# Mutating a minibinder against an RsmF C-terminal domain

The target was an RsmF rRNA methyltransferase first C-terminal domain-containing protein from Eubacteriales, possibly just one domain of it, and the binder was an 82-residue helical miniprotein.

Target sequence: PFKPEKPAKPCKEWLEFAGKYFPALADRPLLKAGELLLLPPETPLPPHKLRVMRCGVAAGTVQKNRFVPAHHLFTAFGHTCTNQERLTLDDERTAAWLRGEEIEARTAENGWCCVLVDGFSLGAGKVSGGKVKNHYPKALRNLK

Starting binder: SLFEEFRGNLSAEERRAALQQLIDEMAEENGIEDVDVGNMSVQEMFEFALANVHKLTDSQKELLVILIGAHTLQEELDLREQ

The two are predicted to dock like this:
């Protein structure tokens, strides 16, 4: 069930995470719905092109003194992520990623990253051991 | 923009149809026969298009990127609503 959003004070875990991966977002105000931290819309959309996606972008939660980012953060703001694995349509890793598989890390460093195809975010990855692990979307692997 | 309009305003059925049409057009343009797009899943269609990326026109490549992005975003949103 969706809980009402209310202002949240900045926390050390978010500030450290955002400072490293999403510095453009570190100064943004936060909302909280239950344990979930959210970023409110920053800029009004043009009226004639307005599509209301959702109120606020899910940023993540704090678990055991660590910020655990939401996948939505990466799909919404991944182009600003400091740690990116950039694919192209002809990269053999693109189909593998869409199947939900791990792919080789060629540019991203260990830690959280955004995986993109031709600049369009496909979501969050987690880099370790030379691989980008497909961290969230199981539905991509279960398409029939 | 057109990119934003396609990504945000198309239903899942419309996006699937656009992907089918992209594949059918590429196949016709390149003399590829026996492509049964109607029986492919969306994942199979993406994989087929990616395997033939060098046969796509620039416009078809742009559309493919839009469709991949829209599909991935919609799947994430759907999972969160479950």
């Amino acid at each position: 069930p969706f809980k009402p959003e209310k202002p949240a004070k900045p926390c050390k875990e978010w500030l450290e995470f955002a400072g490293k991966y999403f510095p453009a977002l570190a100064d943004r105000p936060l909302l909280k719905a239950g344990e979930l931290l959210l970023l409110p819309p920053e800029t009004p959309l043009p009226p004639h092109k307005l599509r209301v996606m959702r109120c606020g972008v899910a940023a993540g939660t704090v678990q055991k003194n660590r910020f655990v980012p939401a996948h939505h953060l990466f799909t919404a703001f991944g182009h600003t992520c400091t740690n990116q694995e950039r694919l192209t349509l002809d990269d053999e890793r693109t189909a593998a990623w869409l199947r939900g598989e791990e792919i080789e890390a060629r540019t991203a460093e260990n830690g959280w990253c955004c995986v993109l195809v031709d600049g369009f975010s496909l979501g969050a990855g987690k880099v370790s051991g030379g691989k980008v692990k497909n961290h969230y979307p199981k539905a991509l692997r279960n398409l029939k | 923009s057109l990119f934003e309009e396609f990504r945000g305003n198309l239903s899942a059925e419309e996006r699937r149809a656009a992907l089918q049409q992209l594949i059918d057009e590429m196949a016709e343009e390149n003399g590829i026969e026996d492509v049964d797009v109607g029986n492919m899943s969306v994942q199979e269609m993406f994989e087929f298009a990616l395997a033939n990326v060098h046969k796509l026109t620039d416009s078809q490549k742009e559309l493919l990127v839009i469709l991949i992005g829209a599909h991935t975003l919609q799947e994430e949103l759907d999972l969160r609503e479950q």

In the starting model, binder helices 3 and 4 covered a largely hydrophobic patch formed by target L89, T94, A95, L98 and F120. Binder F3 reached F120 from helix 1, and binder E47 formed a salt bridge with target R99. Helix 5 lay against target H71, H72 and P137.

All structures and binding effects described here were computed, not measured. Each variant was built on, and compared with, the best design up to that point, called the parent sequence.

## E81->N

Binder E81, on helix 5, had no steady contact with the target. With E81->N introduced, predicted affinity held steady. The asparagine found no partner either, so this charge seemed to matter little, and the parent sequence was kept.

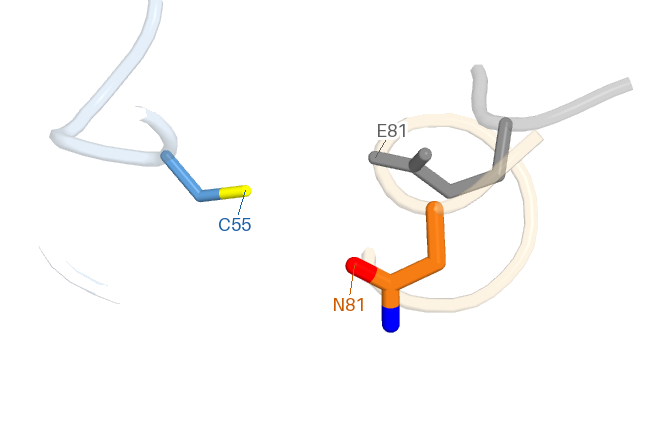
E81->N near target C55, with the old binder laid onto the new pose; in close-ups the old side chain is gray, the new one orange and target residues blue. These views use one predicted model apiece and draw its polar contacts as dashes; the text goes by what most predictions agree on, which may be fewer bonds.

## S41->W, Q43->W, K61->V and E76->N

Binder S41 was a loop residue with no steady contact, while Q43 lay on target L98, K61 on L89 and E76 on H71. Together, the four mutations were predicted to make a looser binder and were dropped. No reliable pose emerged. Adding two bulky tryptophans while shortening two contacting side chains may have spoiled the fit, but no single mutation could be blamed.

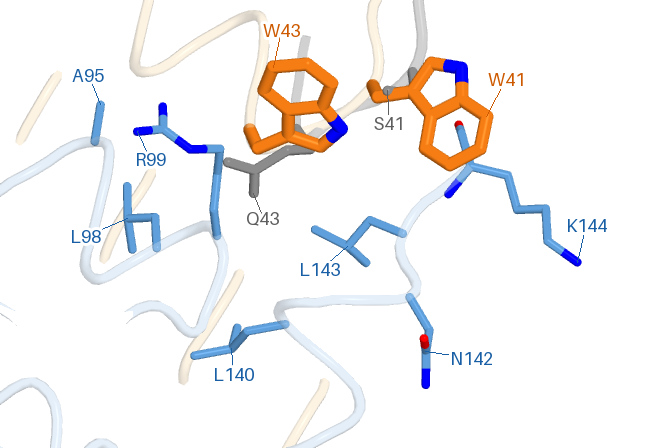
Q43->W and S41->W laid onto the earlier pose, near target L98, R99 and L143.

## L79->E

Binder L79, on helix 5, rested against target P137. With L79->E in place, the modelled binder appeared to match the parent sequence, which stayed. The glutamate lay against target R141 instead. Despite the complementary charges, it seems only to have traded one peripheral contact for another.

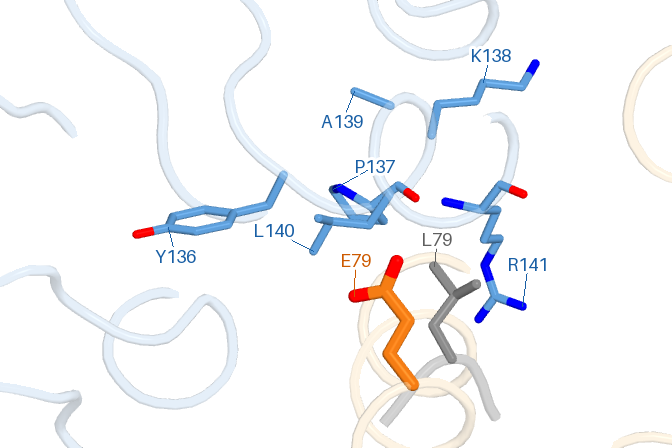
L79->E beside target P137 and R141.

## E5->Q

Binder E5, on helix 1, did not steadily engage the target. Predicted binding held after E5->Q. The glutamine was equally uninvolved, as suits a position away from the interface, and the mutation was not kept.

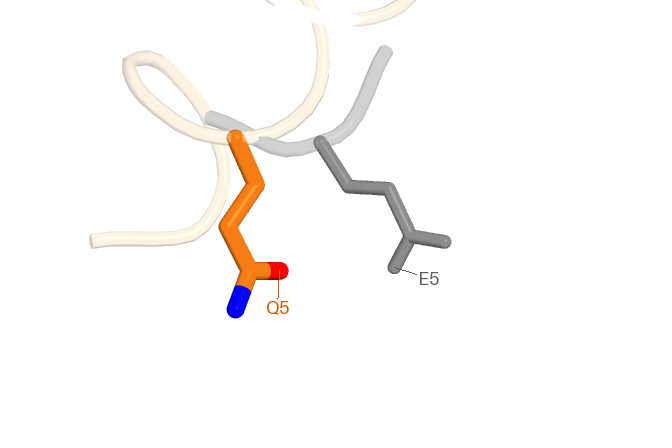
E5->Q, with the old binder laid onto the new pose and no target residue close enough to draw.

## G8->W

Binder G8, also on helix 1, only grazed target R51. The G8->W variant showed no real change in computed affinity. The indole reached target M53, and binder T72 picked up target Y136, but this added packing was apparently worth little. The parent sequence stood.

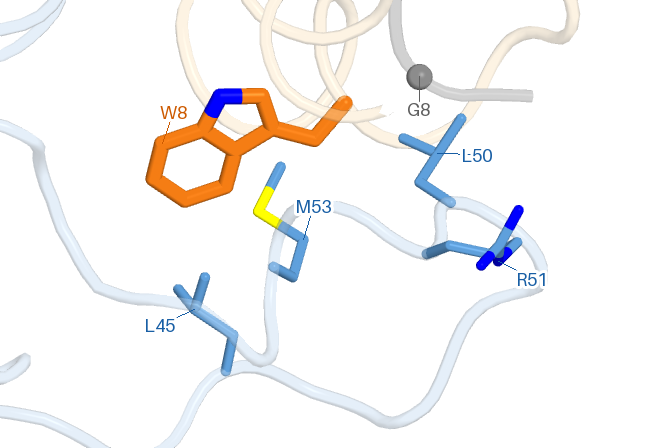
G8->W near target R51 and M53.

## L64->Y, I68->V, E75->K and L77->P

On helix 4, binder L64 contacted target L89 and I68 contacted L98; E75 and L77, on helix 5, had no steady partners. Predicted affinity for this variant went down, and it was discarded. The complex could not be modelled with confidence. Resizing two hydrophobic contacts could have disturbed the packing, and proline could have broken helix 5, but these effects were not separated.

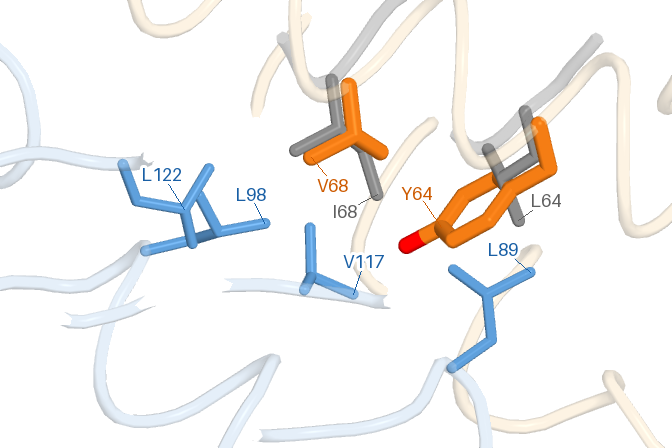
I68->V and L64->Y laid onto the earlier pose, near target L89, L98, V117 and L122.

## S1->W

Binder S1, at the N-terminus, made no lasting contact. With S1->W introduced, modelled affinity stayed about level. The tryptophan settled on target L45, but a contact from a presumably mobile chain end may offer little. It was not carried forward.

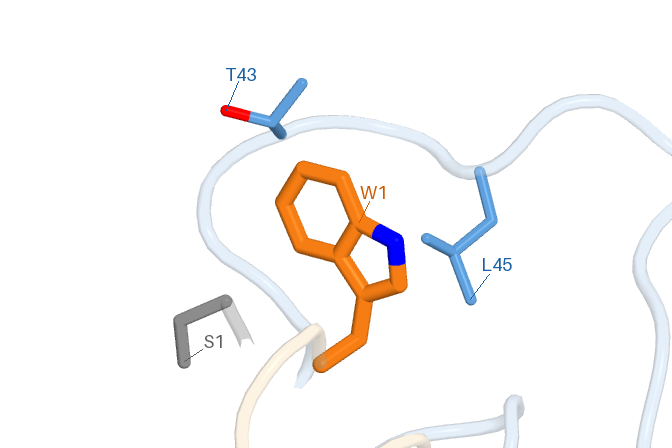
S1->W near target T43 and L45, with the old binder laid onto the new pose.

## E76->Q

Binder E76 lay against target H71. By prediction, E76->Q made the binder neither tighter nor looser, so the parent sequence remained. The glutamine touched both target H71 and H72, suggesting that this spot did not require a negative charge.

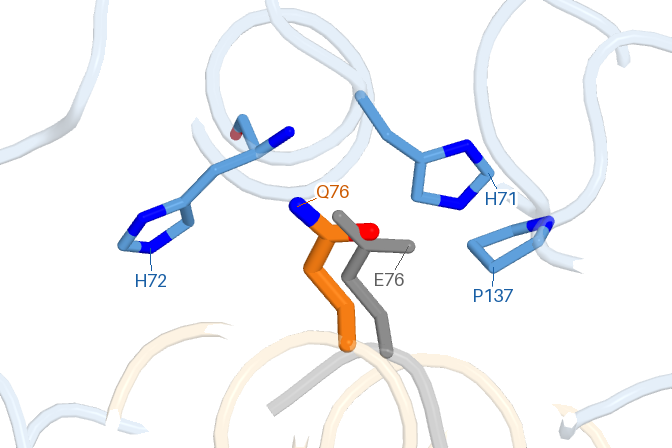
E76->Q with target H71, H72 and P137.

## R7->P

Binder R7, on helix 1, had no stable partner on the target. With R7->P in place, the binder was predicted to bind about as well as the parent sequence. The proline made no steady contact, although the pose shifted. Any distortion of helix 1 seemed to cost little, but the mutation was not adopted.

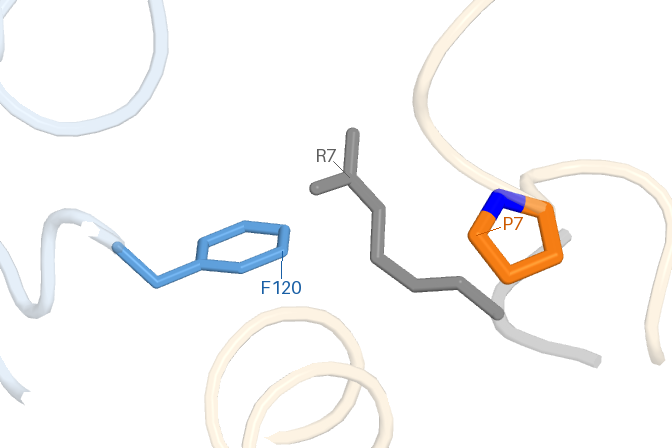
R7->P in the vicinity of target F120.

## F3->Y, K61->A, L77->K and E81->Y

Binder F3 sat against target F120 and K61 against L89, whereas L77 and E81 had no steady contacts. Computed binding worsened with the four mutations, and they were set aside. The pose was too uncertain to interpret. A hydroxyl beside F120 or the loss of lysine's aliphatic stem from L89 might have hurt, though neither was tested alone.

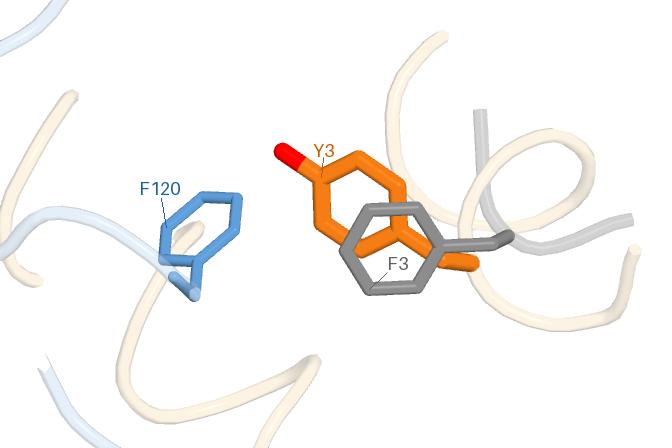
F3->Y laid onto the earlier pose beside target F120.

## S41->T, G69->A, T72->A and R80->M

Binder S41 and G69 had no steady contacts, T72 brushed target L98 and L122, and R80 hydrogen-bonded to target H72. This variant showed a large gain in predicted affinity and became the parent sequence.

The pose shifted. On helix 4, A69 now packed against target F120, while A72 lay on L122 and hydrogen-bonded through its backbone to target H71. Binder T41 and M80 only skimmed target L143 and G56, respectively. Elsewhere, binder R16 bonded to the backbone of target K144, and Q43 bonded to the backbone of L98 and lay against R141.

Alanine favors a helix more than glycine or threonine does, and its methyl group suits close hydrophobic packing, so helix 4 may have seated more snugly. The gain, however, belonged to the four mutations as a set.

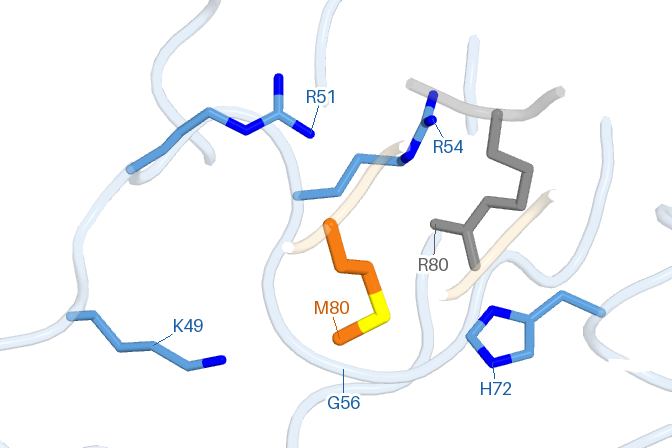
R80->M near target R54, G56 and H72, with the old binder laid onto the new pose.

## R16->Y

Binder R16, on helix 2, lay along target K144 and hydrogen-bonded to its backbone. Predicted affinity for the R16->Y variant stayed about the same. The tyrosine merely grazed target L143, implying that the bond to the target's terminal residue was dispensable. R16 was retained.

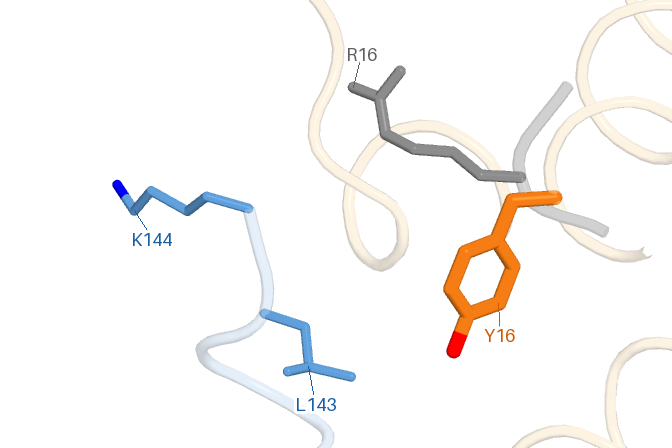
R16->Y beside target L143 and K144.

## L50->H, A72->L, E75->M and M80->W

Binder L50 was nestled among target L89, T94 and A95. A72 contacted target L122 and H71, E75 lay on L140, and M80 skimmed G56. With these mutations introduced, predicted affinity fell, and the parent sequence was kept.

In a shifted pose, binder H50 bonded to the backbone of target L89 and touched D90 and A95, while L72 made only glancing contacts. M75 reached target L143 and K144, and W80 reached R54, A58 and H72. Despite these and other new contacts, binder L64 left target L89, I68 left L98 and E47 left R99. The set probably exchanged central packing for less useful contacts at the rim.

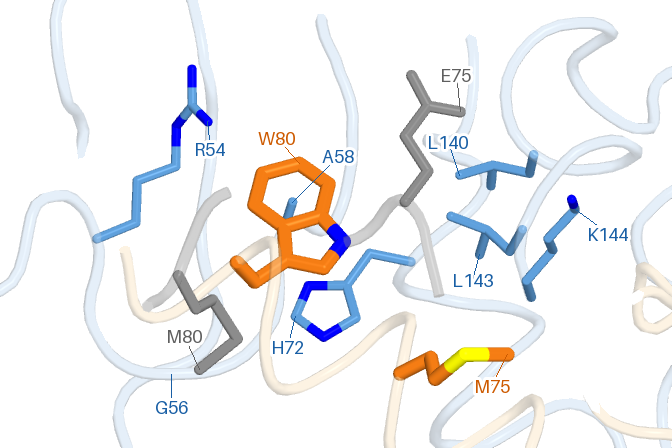
M80->W and E75->M among target R54, A58, H72, L143 and K144.

## R16->I, K61->E, V65->T and L73->V

Binder R16 held target K144. Along helix 4, K61 touched target L89, V65 touched L89 and F120, and L73 touched T75. The combination was predicted to make a much looser binder and was rejected.

The binder docked differently. I16 had no steady partner, E61 moved to target F120, T65 lay on T75 and F120, and V73 ended up among Y136, L140, R141 and L143. Since losing R16 had been tolerated, suspicion fell on helix 4, where an acid and a hydroxyl would suit L89 poorly, but no mutation was isolated.

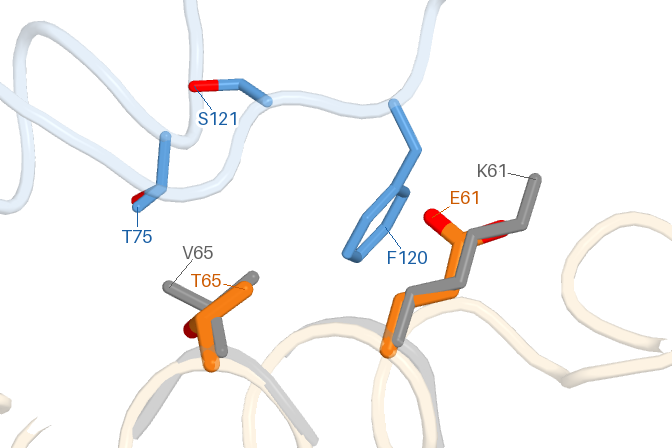
V65->T and K61->E near target T75, F120 and S121, with the old binder laid onto the new pose.

## Q43->P, H54->S, A72->K and E76->A

Binder Q43 engaged target L98 and R141, H54 grazed D90, A72 contacted target L122 and H71, and E76 lay on target H72. With all four mutations in place, the modelled binder appeared to match the parent sequence, which stayed.

The pose shifted, and P43 and S54 had no steady contacts. Binder K72 lay across target L98 and L122, and A76 touched target H71 and H72. Binder R16 and H71 lost their hydrogen bonds to the target backbone, and E47 left target R99. New packing by binder I68, L77 and M80 may have compensated.

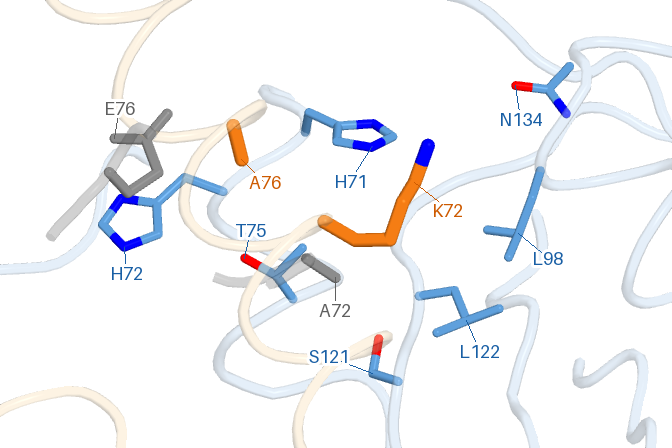
A72->K and E76->A with target H71, H72, L98 and L122.

## H71->Y

The binder's own H71, on helix 4, packed against target L140 and L143 and hydrogen-bonded to the L140 backbone. Predicted binding worsened with H71->Y, so the histidine stayed. Tyrosine kept both packing contacts but lost the bond, and new contacts from binder V42, I68 and E75 did not make up for the change. The larger ring probably could not reproduce histidine's combination of fit and polar geometry.

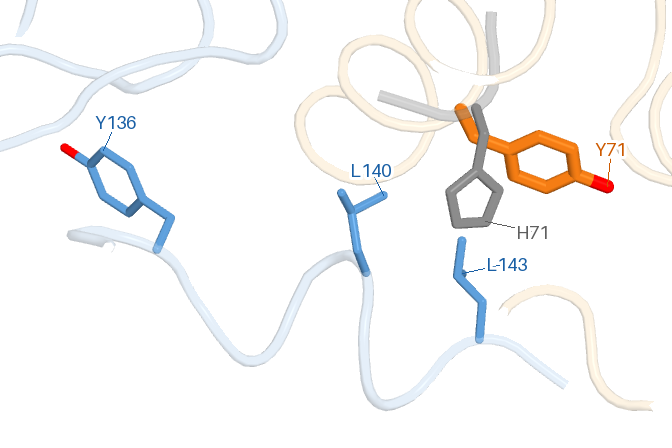
Binder H71->Y with target Y136, L140 and L143.

## L73->H

Binder L73, on helix 4, rested on target T75. The L73->H variant showed a gain in computed affinity and became the parent sequence. Histidine kept the T75 contact and added a hydrogen bond to the backbone of target S121, while the pose shifted and binder E76 left target H72. The imidazole likely satisfied a polar backbone group that leucine could not.

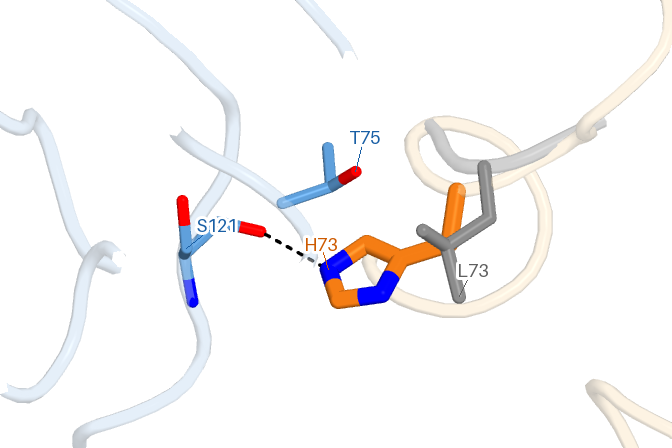
L73->H with target T75 and S121, the old side chain and the new shown together.

## H71->K

In this parent sequence, binder H71 still bonded to target L140 and packed against L140 and L143. Predicted affinity for the H71->K variant dropped sharply, and it was rejected.

The lysine only brushed target L98, and the pose shifted. Binder Q43 and F46 gained packing around L98, but the hydrogen bonds from binder R16, Q43 and A72 disappeared. A flexible, charged chain probably suited this leucine-lined spot poorly. Tyrosine had kept the packing and cost less, suggesting that both the ring and its hydrogen bond contributed.

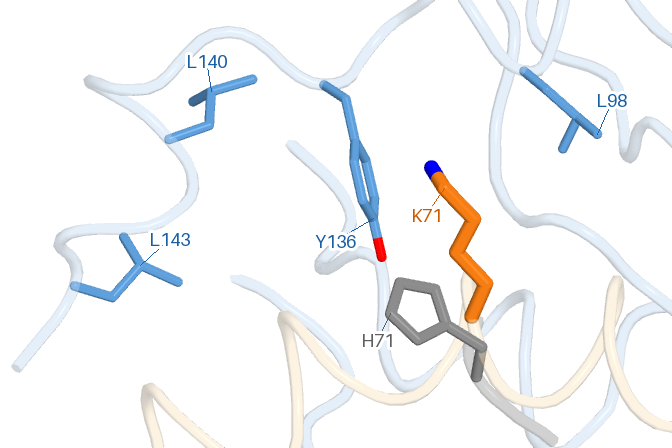
Binder H71->K with target L98, Y136, L140 and L143.

## The final design

The best design carried S41->T, G69->A, T72->A, L73->H and R80->M. It was predicted to bind far better than the starting binder, with a confidently modelled interface.

Final binder: SLFEEFRGNLSAEERRAALQQLIDEMAEENGIEDVDVGNMTVQEMFEFALANVHKLTDSQKELLVILIAAHAHQEELDLMEQ

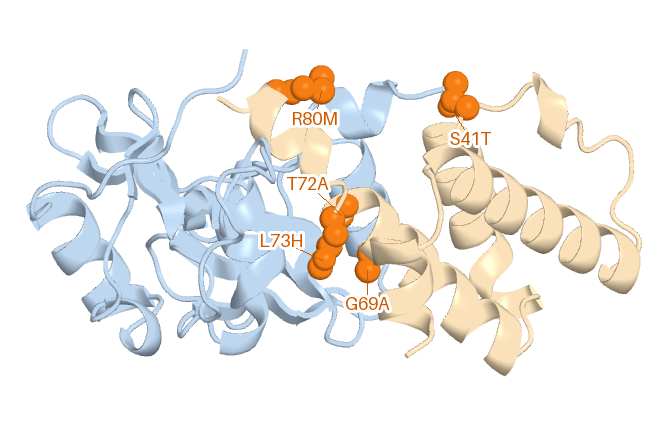
The final complex, with the target pale blue, the binder pale orange and side chains that differ from the start as orange spheres.

## What this target wants from a binder

The predictions favored a hydrophobic center, with binder L50, V53, L64, V65 and the stem of K61 around target L89, I68 on L98, and F3 on F120. They also favored alanines at binder 69 and 72, facing target F120 and L122. This evidence came from grouped mutations, and one neutral set tolerated lysine at 72.

The clearest single-residue preferences were for histidines at binder 71 and 73. Each paired packing with a hydrogen bond to the target backbone, at L140 and S121 respectively.

The predictions argued against tyrosine and especially lysine at binder 71 and, less specifically, against sets that made the L89-facing residues more polar or pulled them off that patch. Aromatics added near the N-terminus and single charge changes on helices 1, 2 and 5 brought no predicted benefit.